# Mutating a nanobody against the fluoride channel FluC

An asparagine, a polar residue set among leucines near the end of a helix, marked the middle of the site on the target, the fluoride-specific ion channel FluC from Cyanophyceae. A threonine-rich loop followed that helix, and a second helical stretch completed the surface. All structures and binding effects described here were computed, and none was measured.

Target sequence: MLDLGMRGAIAISLGAVFGALSRYFVTLLFNLLFTTTFPLGTFVINLTGCIGIGFVTTLLGAQLTSLSPDVKLLLVTGFMGSYTTFSTYGLETFALLQSAQTGRAIAYWLGSAVAALPCVYLGVSLARWGQSL

Starting nanobody (VHH): QVQLQESGGGLVQAGGSLRLSCAASGTIDIIKFMGWYRQAPGKERELVAGIRIFGITDYADSVKGRFTISRDNAKNTVYLQMNSLKPEDTAVYYCAVIIQKGVYGYDSEDYWGQGTQVTVSS

Here is the predicted structure of the unmutated complex.
């Protein structure tokens, strides 16, 4: 009785901790290594997240008769939910506009949006190739 | 707030040497870049040399082998040793420092020195 939904909450929490920490370190590393004002950290995070979600959801959909629903909550809701960020993507676009870097802002804004779907497709394709082996 | 103090410019004959220094002081988090840009009259400002995080150095092709950039982390000071100076090196040299104050790109702040004149006579 006390544990209704508790396994799911724990799974999401574990995934979210690692997802958020991964975003923090990847964002920091990219912004330290590069002097560009283009938001490379968030760009890489969001596009790799698109590849990852396409891969994971395809793999889980095809192979999950024996896996716990908790694994899906951990990986998809927990990890991917905290790893990628739409709000930071919006804020970084706004910051570029505020600093009169309109060309860079448009490239980041539209580039992220345009690239997202091909990245999801790539993830789906990679999972399907792995399954056909 | 970060303040930059430049020194070391002046007049020198061709083939001579100068050493520029730039000290950063104030509230300093992570310095991800310290370096030197130059601007000759009627020309655009160009990167001369810089040190990025982890000691990665960048040099303009025109100064490779003649200029050496170094950094004293304890003093937050960057030095530009300029050897074999040519009249083409005559410009105002600006210290530039990029401070990372947080995780994201918009937490990055650029600081510029007021410039120091380097004049190389033939």
């Amino acid at each position: 009785m006390l544990d209704l939904g508790m396994r799911g909450a724990i799974a999401i929490s574990l995934g979210a901790v690692f997802g958020a920490l991964s975003r923090y370190f990847v964002t920091l590393l990219f912004n330290l290594l590069f002097t560009t004002t283009f938001p490379l950290g968030t760009f890489v995070i969001n596009l790799t997240g698109c590849i990852g979600i396409g891969f994971v959801t395809t793999l889980l959909g095809a192979q999950l008769t024996s896996l716990s629903p908790d694994v899906k909550l951990l990986l998809v809701t927990g990890f991917m939910g905290s790893y990628t960020t739409f709000s930071t993507y919006g804020l970084e676009t706004f910051a570029l506009l505020q600093s009169a870097q309109t060309g860079r802002a448009i490239a980041y804004w539209l580039g992220s949006a345009v690239a997202a779907l091909p990245c999801v497709y790539l993830g789906v394709s990679l999972a399907r190739w792995g399954q056909s082996l | 707030q970060v303040q930059l103090q430049e020194s070391g410019g002046g007049l020198v004959q061709a083939g001579g040497s100068l050493r520029l220094s730039c000290a950063a002081s104030g509230t300093i988090d992570i310095i991800k870049f310290m370096g030197w840009y130059r601007q000759a009259p009627g020309k655009e400002r160009e990167l001369v040399a810089g040190i990025r995080i982890f000691g990665i150095t960048d040099y303009a092709d025109s100064v490779k082998g003649r200029f050496t950039i170094s950094r004293d982390n304890a003093k937050n000071t960057v030095y530009l040793q300029m050897n074999s100076l040519k009249p083409e090196d005559t410009a105002v040299y600006y210290c530039a420092v990029i401070i990372q104050k947080g995780v994201y790109g918009y937490d990055s702040e650029d600081y510029w020195g007021q410039g120091t004149q380097v004049t190389v006579s033939s």

Numbering runs sequentially along each chain and follows no antibody scheme. In the starting model, the binder's CDR3 lay across target Y24, T27, L28 and the asparagine, N31, and reached T88, L91 and E92. CDR1 and CDR2 gathered around target L32, L33 and T35. Each mutant was compared with the parent sequence, meaning the best design up to that point.

## 1. Y106D

Binder Y106, in CDR3, rested against target L91 and E92. In predicted binding, the Y106D mutant underperformed the parent sequence and was dropped. It could not be placed reliably on the target. Aspartate removed the ring and would have put a negative charge near target E92, either of which may have hurt.

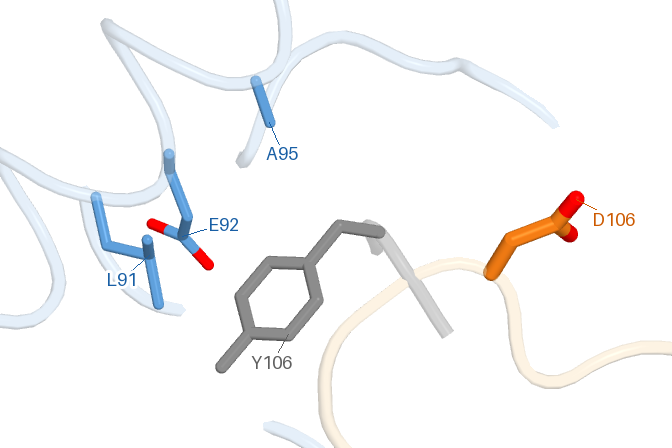
Y106D beside target L91, E92 and A95, with the old side chain gray, the new one orange and target residues blue. Here and below, any dashes link polar atoms that lie close in one sampled model; a bond that most other predictions lack is treated as absent in the text.

## 2. Y106S

The same binder tyrosine, over target L91 and E92, became serine. Computed scoring placed Y106S below the parent sequence, which was kept. Again no dependable binding geometry emerged. Since serine is neutral, loss of the ring offered a simpler explanation for both mutants than charge repulsion alone.

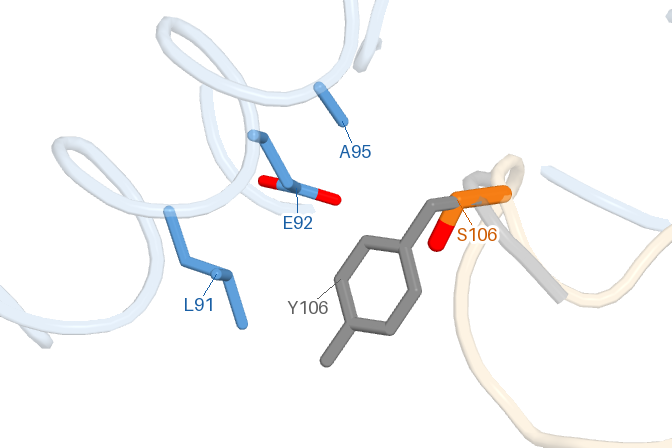
Y106S with target L91, E92 and A95.

## 3. F33Y and V103T

Binder F33, in CDR1, touched target T35. Binder V103, in CDR3, sat against target Y24, T27 and L28, with its backbone hydrogen-bonded to N31. Predicted affinity after F33Y and V103T was reduced, and neither was retained. The model left the mutant's placement uncertain. Each mutation brought a hydroxyl to a nonpolar side chain, which can be costly to bury, but their effects could not be separated.

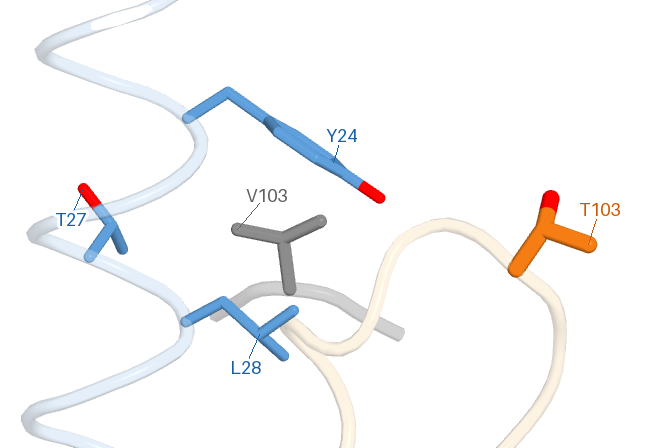
V103T, overlaid on the parent's pose, with target Y24, T27 and L28.

## 4. Y104L

Binder Y104, in CDR3, lay against target T27 and T88, spanning the two helical stretches. After Y104L, the expected affinity was lower, so tyrosine stayed. There was no trustworthy pose from which to read new contacts. A branched leucine may have fitted between the threonines less well than a flat ring.

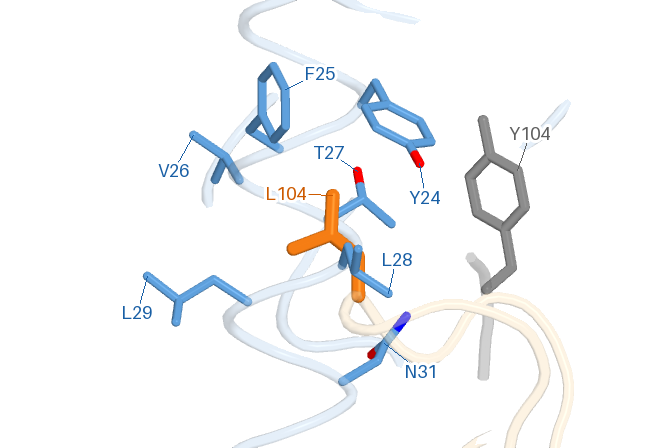
Y104L, overlaid on the parent's pose, with target Y24 through L29 and N31.

## 5. G105V

Binder G105, in CDR3, only grazed target N31 and E92. The G105V mutant outperformed the parent sequence in modelled binding and replaced it. Valine settled against target N31 and T37. It probably filled space that glycine had left empty, and its branched side chain may also have restrained the loop.

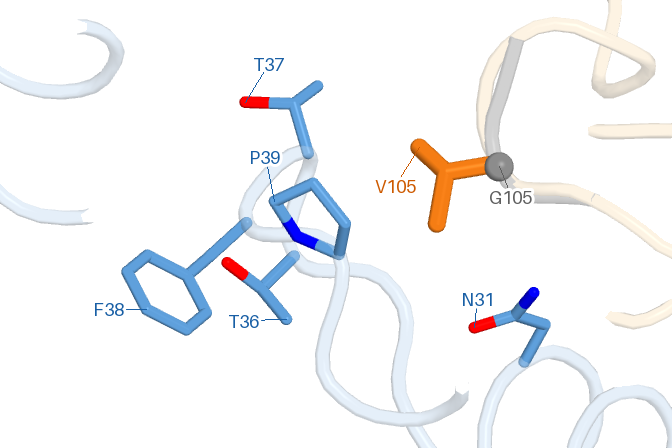
G105V with target N31, T36, T37, F38 and P39.

## 6. Q100M

Binder Q100, in CDR3, leaned on target L32. Computed scoring put Q100M above the parent sequence, and it was carried forward with G105V.

Methionine touched both target N31 and L32. Binder K32 gained hydrogen bonds to target N31 and the backbone of F34, and the backbone of binder G102 also bonded to target N31. Meanwhile, binder K32, I53 and V105 lost their packing against target L32, L33 and N31, respectively. A flexible nonpolar side chain plausibly suited the leucine better than an amide did, while letting neighbouring polar groups engage the asparagine.

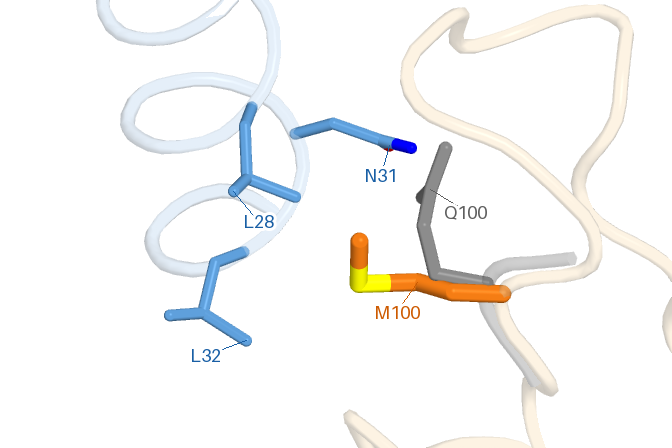
Q100M with target L28, N31 and L32.

## 7. M100S and V103F

Binder M100 covered target N31 and L32, while binder V103 met target Y24, T27 and L28. Predicted affinity after M100S and V103F was sharply reduced, and the pair was discarded. Serine hydrogen-bonded to target N31 but no longer reached L32. Phenylalanine kept all of valine's contacts, including the backbone bond to target N31. Lost nonpolar cover, crowding by the larger ring, or both could have been responsible.

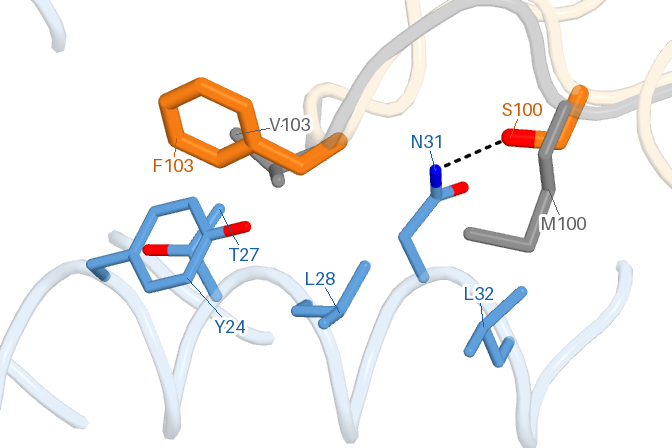
M100S and V103F with target Y24, T27, L28, N31 and L32.

## 8. Y104H

In the current parent, binder Y104 touched target T27 and T88, hydrogen-bonded to R23, and bonded to N31 through its own backbone. After Y104H, the computed affinity was about the same, and the parent sequence stood. Histidine kept the target T27 and N31 contacts but gave up R23 and T88. Set beside the leucine result, this suggested that a flat ring mattered more than tyrosine's full reach.

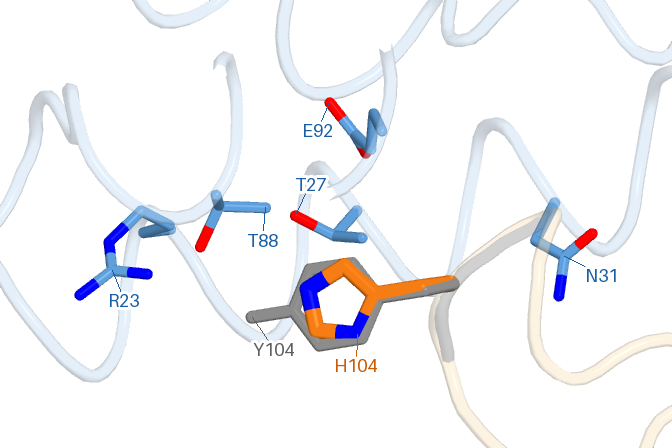
Y104H with target R23, T27, N31, T88 and E92.

## 9. K32T and Y106P

Binder K32, in CDR1, hydrogen-bonded to the side chain of target N31 and the backbones of N31 and F34. Binder Y106 now covered target L91, E92 and A95. The mutant carrying K32T and Y106P was predicted to underperform the parent sequence by a wide margin and was set aside. No reliable pose was found. Threonine was probably too short to reproduce lysine's bonds, and proline both removed an aromatic ring and constrained the backbone. The share of each remained unknown.

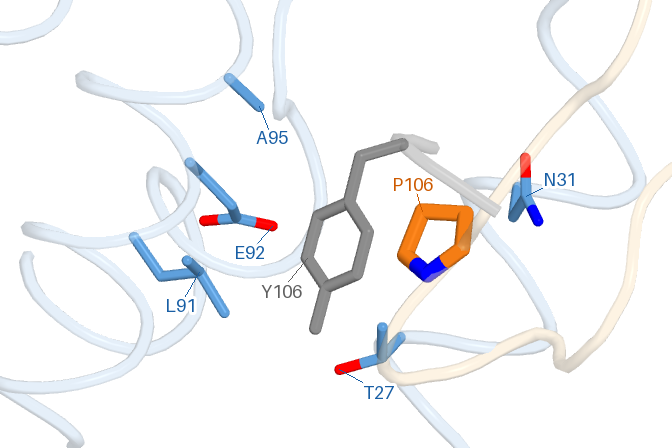
Y106P, overlaid on the parent's pose, with target T27, N31, L91, E92 and A95.

## 10. R52L

Binder R52, in CDR2, hydrogen-bonded to the backbone of target L33 and lay against T35. Computed scoring placed R52L about level with the parent sequence, so arginine remained. Leucine made a packing contact with target L33 instead, and binder I53 lost touch with target L32. The new nonpolar contact may have roughly offset the losses.

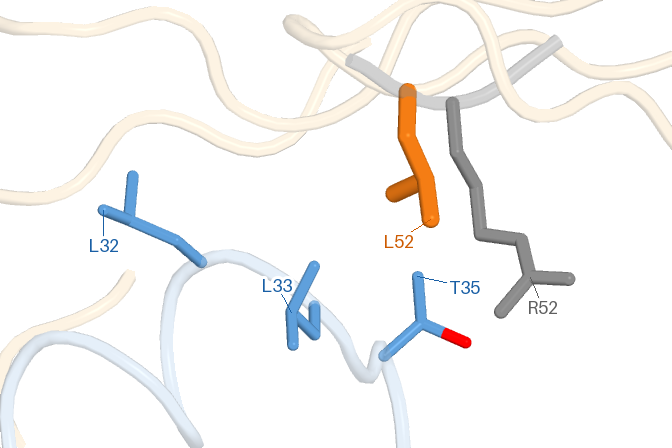
R52L with target L32, L33 and T35.

## 11. F33L

The ring of binder F33 rested on target T35. Predicted affinity after F33L was reduced, and phenylalanine was kept. Leucine still reached target T35, but binder I98, in CDR3, no longer did. The ring may have helped hold CDR1 and CDR3 together around this threonine.

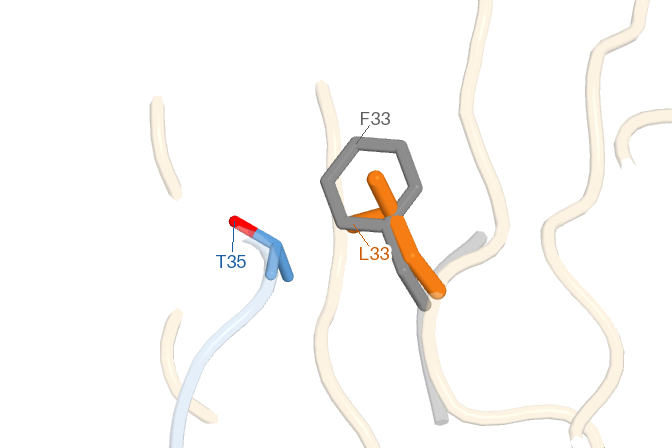
F33L with target T35.

## 12. M100Q and V105P

Binder M100 contacted target N31 and L32, and binder V105 contacted target T37. After M100Q and V105P, the expected affinity was much lower, and the parent sequence stayed. Glutamine retained methionine's partners and added a hydrogen bond to target N31, while proline touched target N31 and T37. These contacts did not explain the drop. Backbone strain from proline or the cost of burying an amide might have contributed.

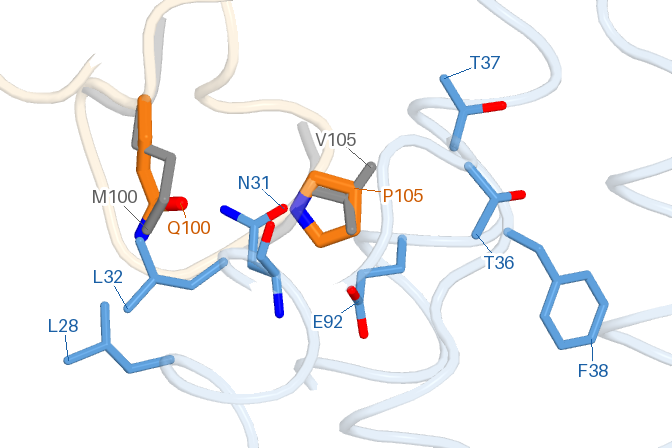
M100Q and V105P with target L28, N31, L32, T36, T37, F38 and E92.

## 13. Y106I

Binder Y106, lying across target L91, E92 and A95, became isoleucine. In modelled binding, Y106I fell short of the parent sequence and was not adopted. Isoleucine met the same target residues, so the contacts alone gave no explanation. Nonpolar bulk was apparently insufficient, and a flat ring may have matched this helix surface better.

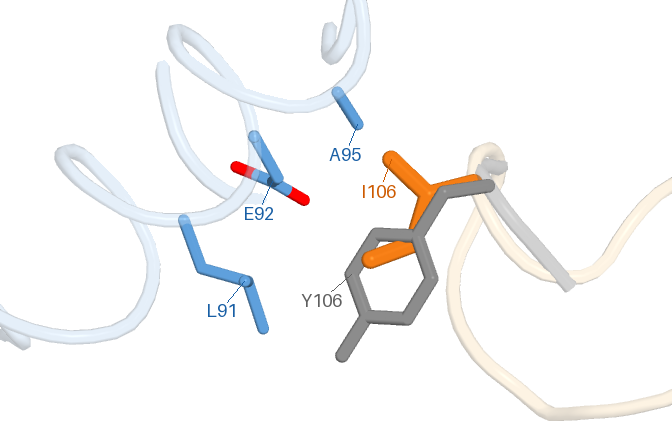
Y106I with target L91, E92 and A95.

## 14. V103L and S108R

Binder V103 occupied the patch formed by target Y24, T27 and L28, and binder S108, also in CDR3, hydrogen-bonded to target N31. Computed scoring placed V103L with S108R above the parent sequence, and both mutations were carried forward.

Leucine kept valine's contacts, including the backbone bond to target N31. Arginine exchanged serine's bond for hydrogen bonds to the backbones of target T35 and T36, and lay along T37. Binder Y104 lost its backbone bond to target N31. Leucine may have filled the helical patch more fully, and arginine's length probably let it reach the loop's carbonyls, but neither mutation was tested alone.

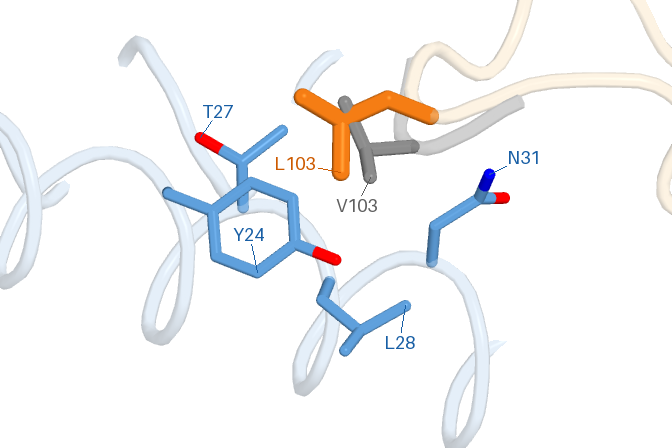
V103L with target Y24, T27, L28 and N31.

## 15. R52L

In the updated parent, binder R52 still bonded to the backbone of target L33 and touched T35. Predicted affinity after R52L was essentially unchanged, and the mutation was left out. Leucine again met target L33. Binder F54 shifted from target L33 to L32, which binder I53 no longer touched. CDR2 seemed able to redistribute its nonpolar contacts at little cost.

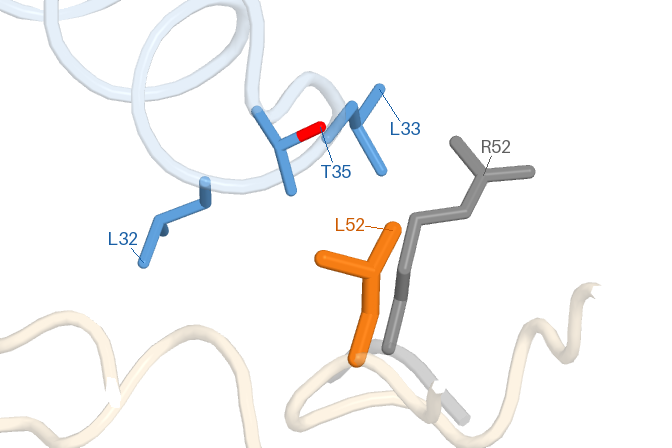
R52L beside target L32, L33 and T35.

## 16. F33Y and R52L

Binder F33 and R52 both touched target T35, and the arginine also bonded to the backbone of target L33. After F33Y and R52L, the computed affinity was about the same, leaving the parent sequence in place. Tyrosine stayed on target T35 and leucine met L33. Binder F54 again moved from target L33 to L32, while binder I30 and I53 lost contact with that leucine.

Since R52L alone had been neutral, the added hydroxyl appeared to be tolerated. This pointed tentatively to V103T as the liability in mutant 3, although the backgrounds differed.

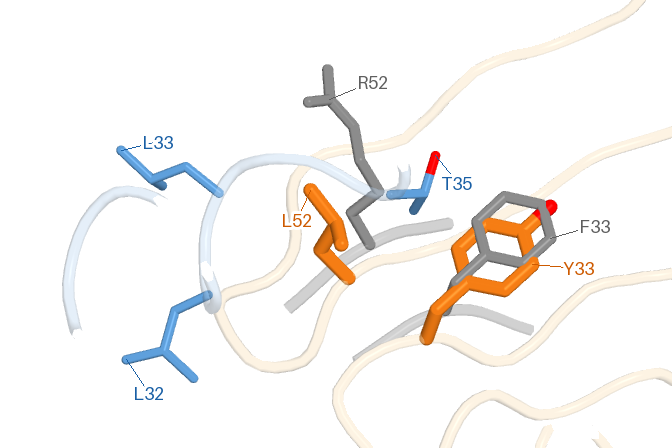
F33Y and R52L with target L32, L33 and T35.

## 17. M100Q

Binder M100, against target N31 and L32, reverted to the starting glutamine. The M100Q mutant underperformed the parent sequence in predicted binding, so methionine stayed. Glutamine touched only target L32, and the hydrogen bonds that binder K32 and G102 had gained to target N31 in mutant 6 disappeared. This reversal supported the idea that methionine helped organize its neighbours. The larger drop in mutant 12 hinted at a further cost from V105P, though in a different parent.

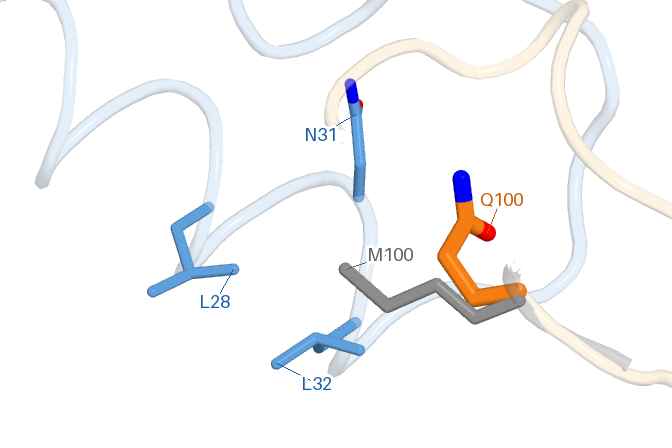
M100Q with target L28, N31 and L32.

## 18. R52L and Y106H

Binder R52 engaged target L33 and T35, and binder Y106 covered target L91, E92 and A95. Computed scoring put R52L with Y106H roughly level with the parent sequence, which was retained. Histidine kept target L91 and A95 but not E92. Leucine met target L33, and binder F54 gained contact with target L32 as binder I30 and I53 lost it. Given the neutrality of R52L alone, histidine seemed an adequate substitute, consistent with a preference for an aromatic ring at binder position 106.

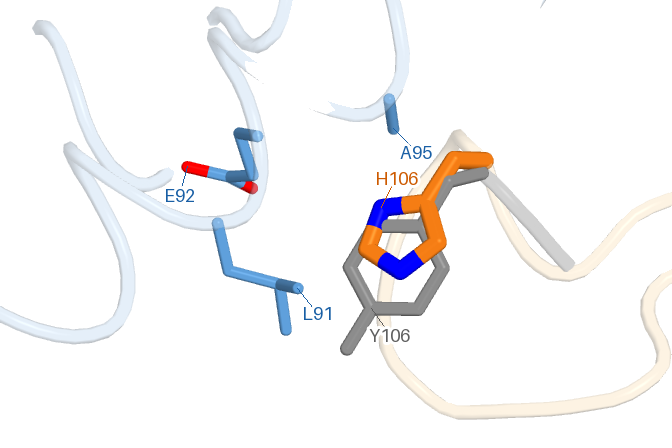
Y106H with target L91, E92 and A95.

## The resulting design

The best design was mutant 14, which carried Q100M, V103L, G105V and S108R, all in CDR3. Its predicted binding was far better than that of the starting nanobody, and its interface was modelled with moderate confidence.

Final sequence: QVQLQESGGGLVQAGGSLRLSCAASGTIDIIKFMGWYRQAPGKERELVAGIRIFGITDYADSVKGRFTISRDNAKNTVYLQMNSLKPEDTAVYYCAVIIMKGLYVYDREDYWGQGTQVTVSS

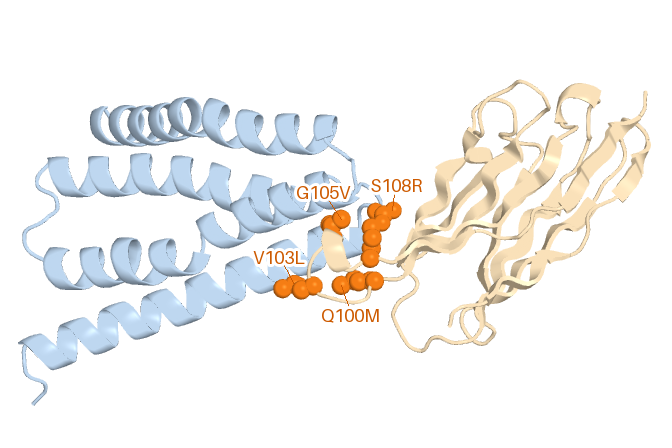
The whole final complex, with the target pale blue, the binder pale orange and the side chains that differ from the start as orange spheres.

## What the predictions favored

The predictions favored a binder that surrounded target N31 with hydrogen bonds and covered the adjoining surface with nonpolar side chains. Binder K32 and the backbones of G102 and L103 supplied those bonds. The preferred cover was methionine at binder position 100, over target N31 and L32, and valine at 105, against target T37. Leucine at 103, on the target's Y24, T27 and L28 patch, and arginine at 108, reaching the target's loop backbone, were favored as a pair.

Binder positions 33, 104 and 106 appeared to need aromatic rings, with tyrosine tolerated at 33 and histidine at the other two. Position 52 accepted either arginine or leucine.

The predictions argued against aliphatic replacements for those rings, small polar residues at 106, and glutamine at 100. K32T, M100S, V103T, V103F and prolines at 105 or 106 also warranted caution, though each was seen only in a double mutant. An extra hydrogen bond to the target did not by itself ensure better predicted binding, and side-chain shape seemed to matter at least as much.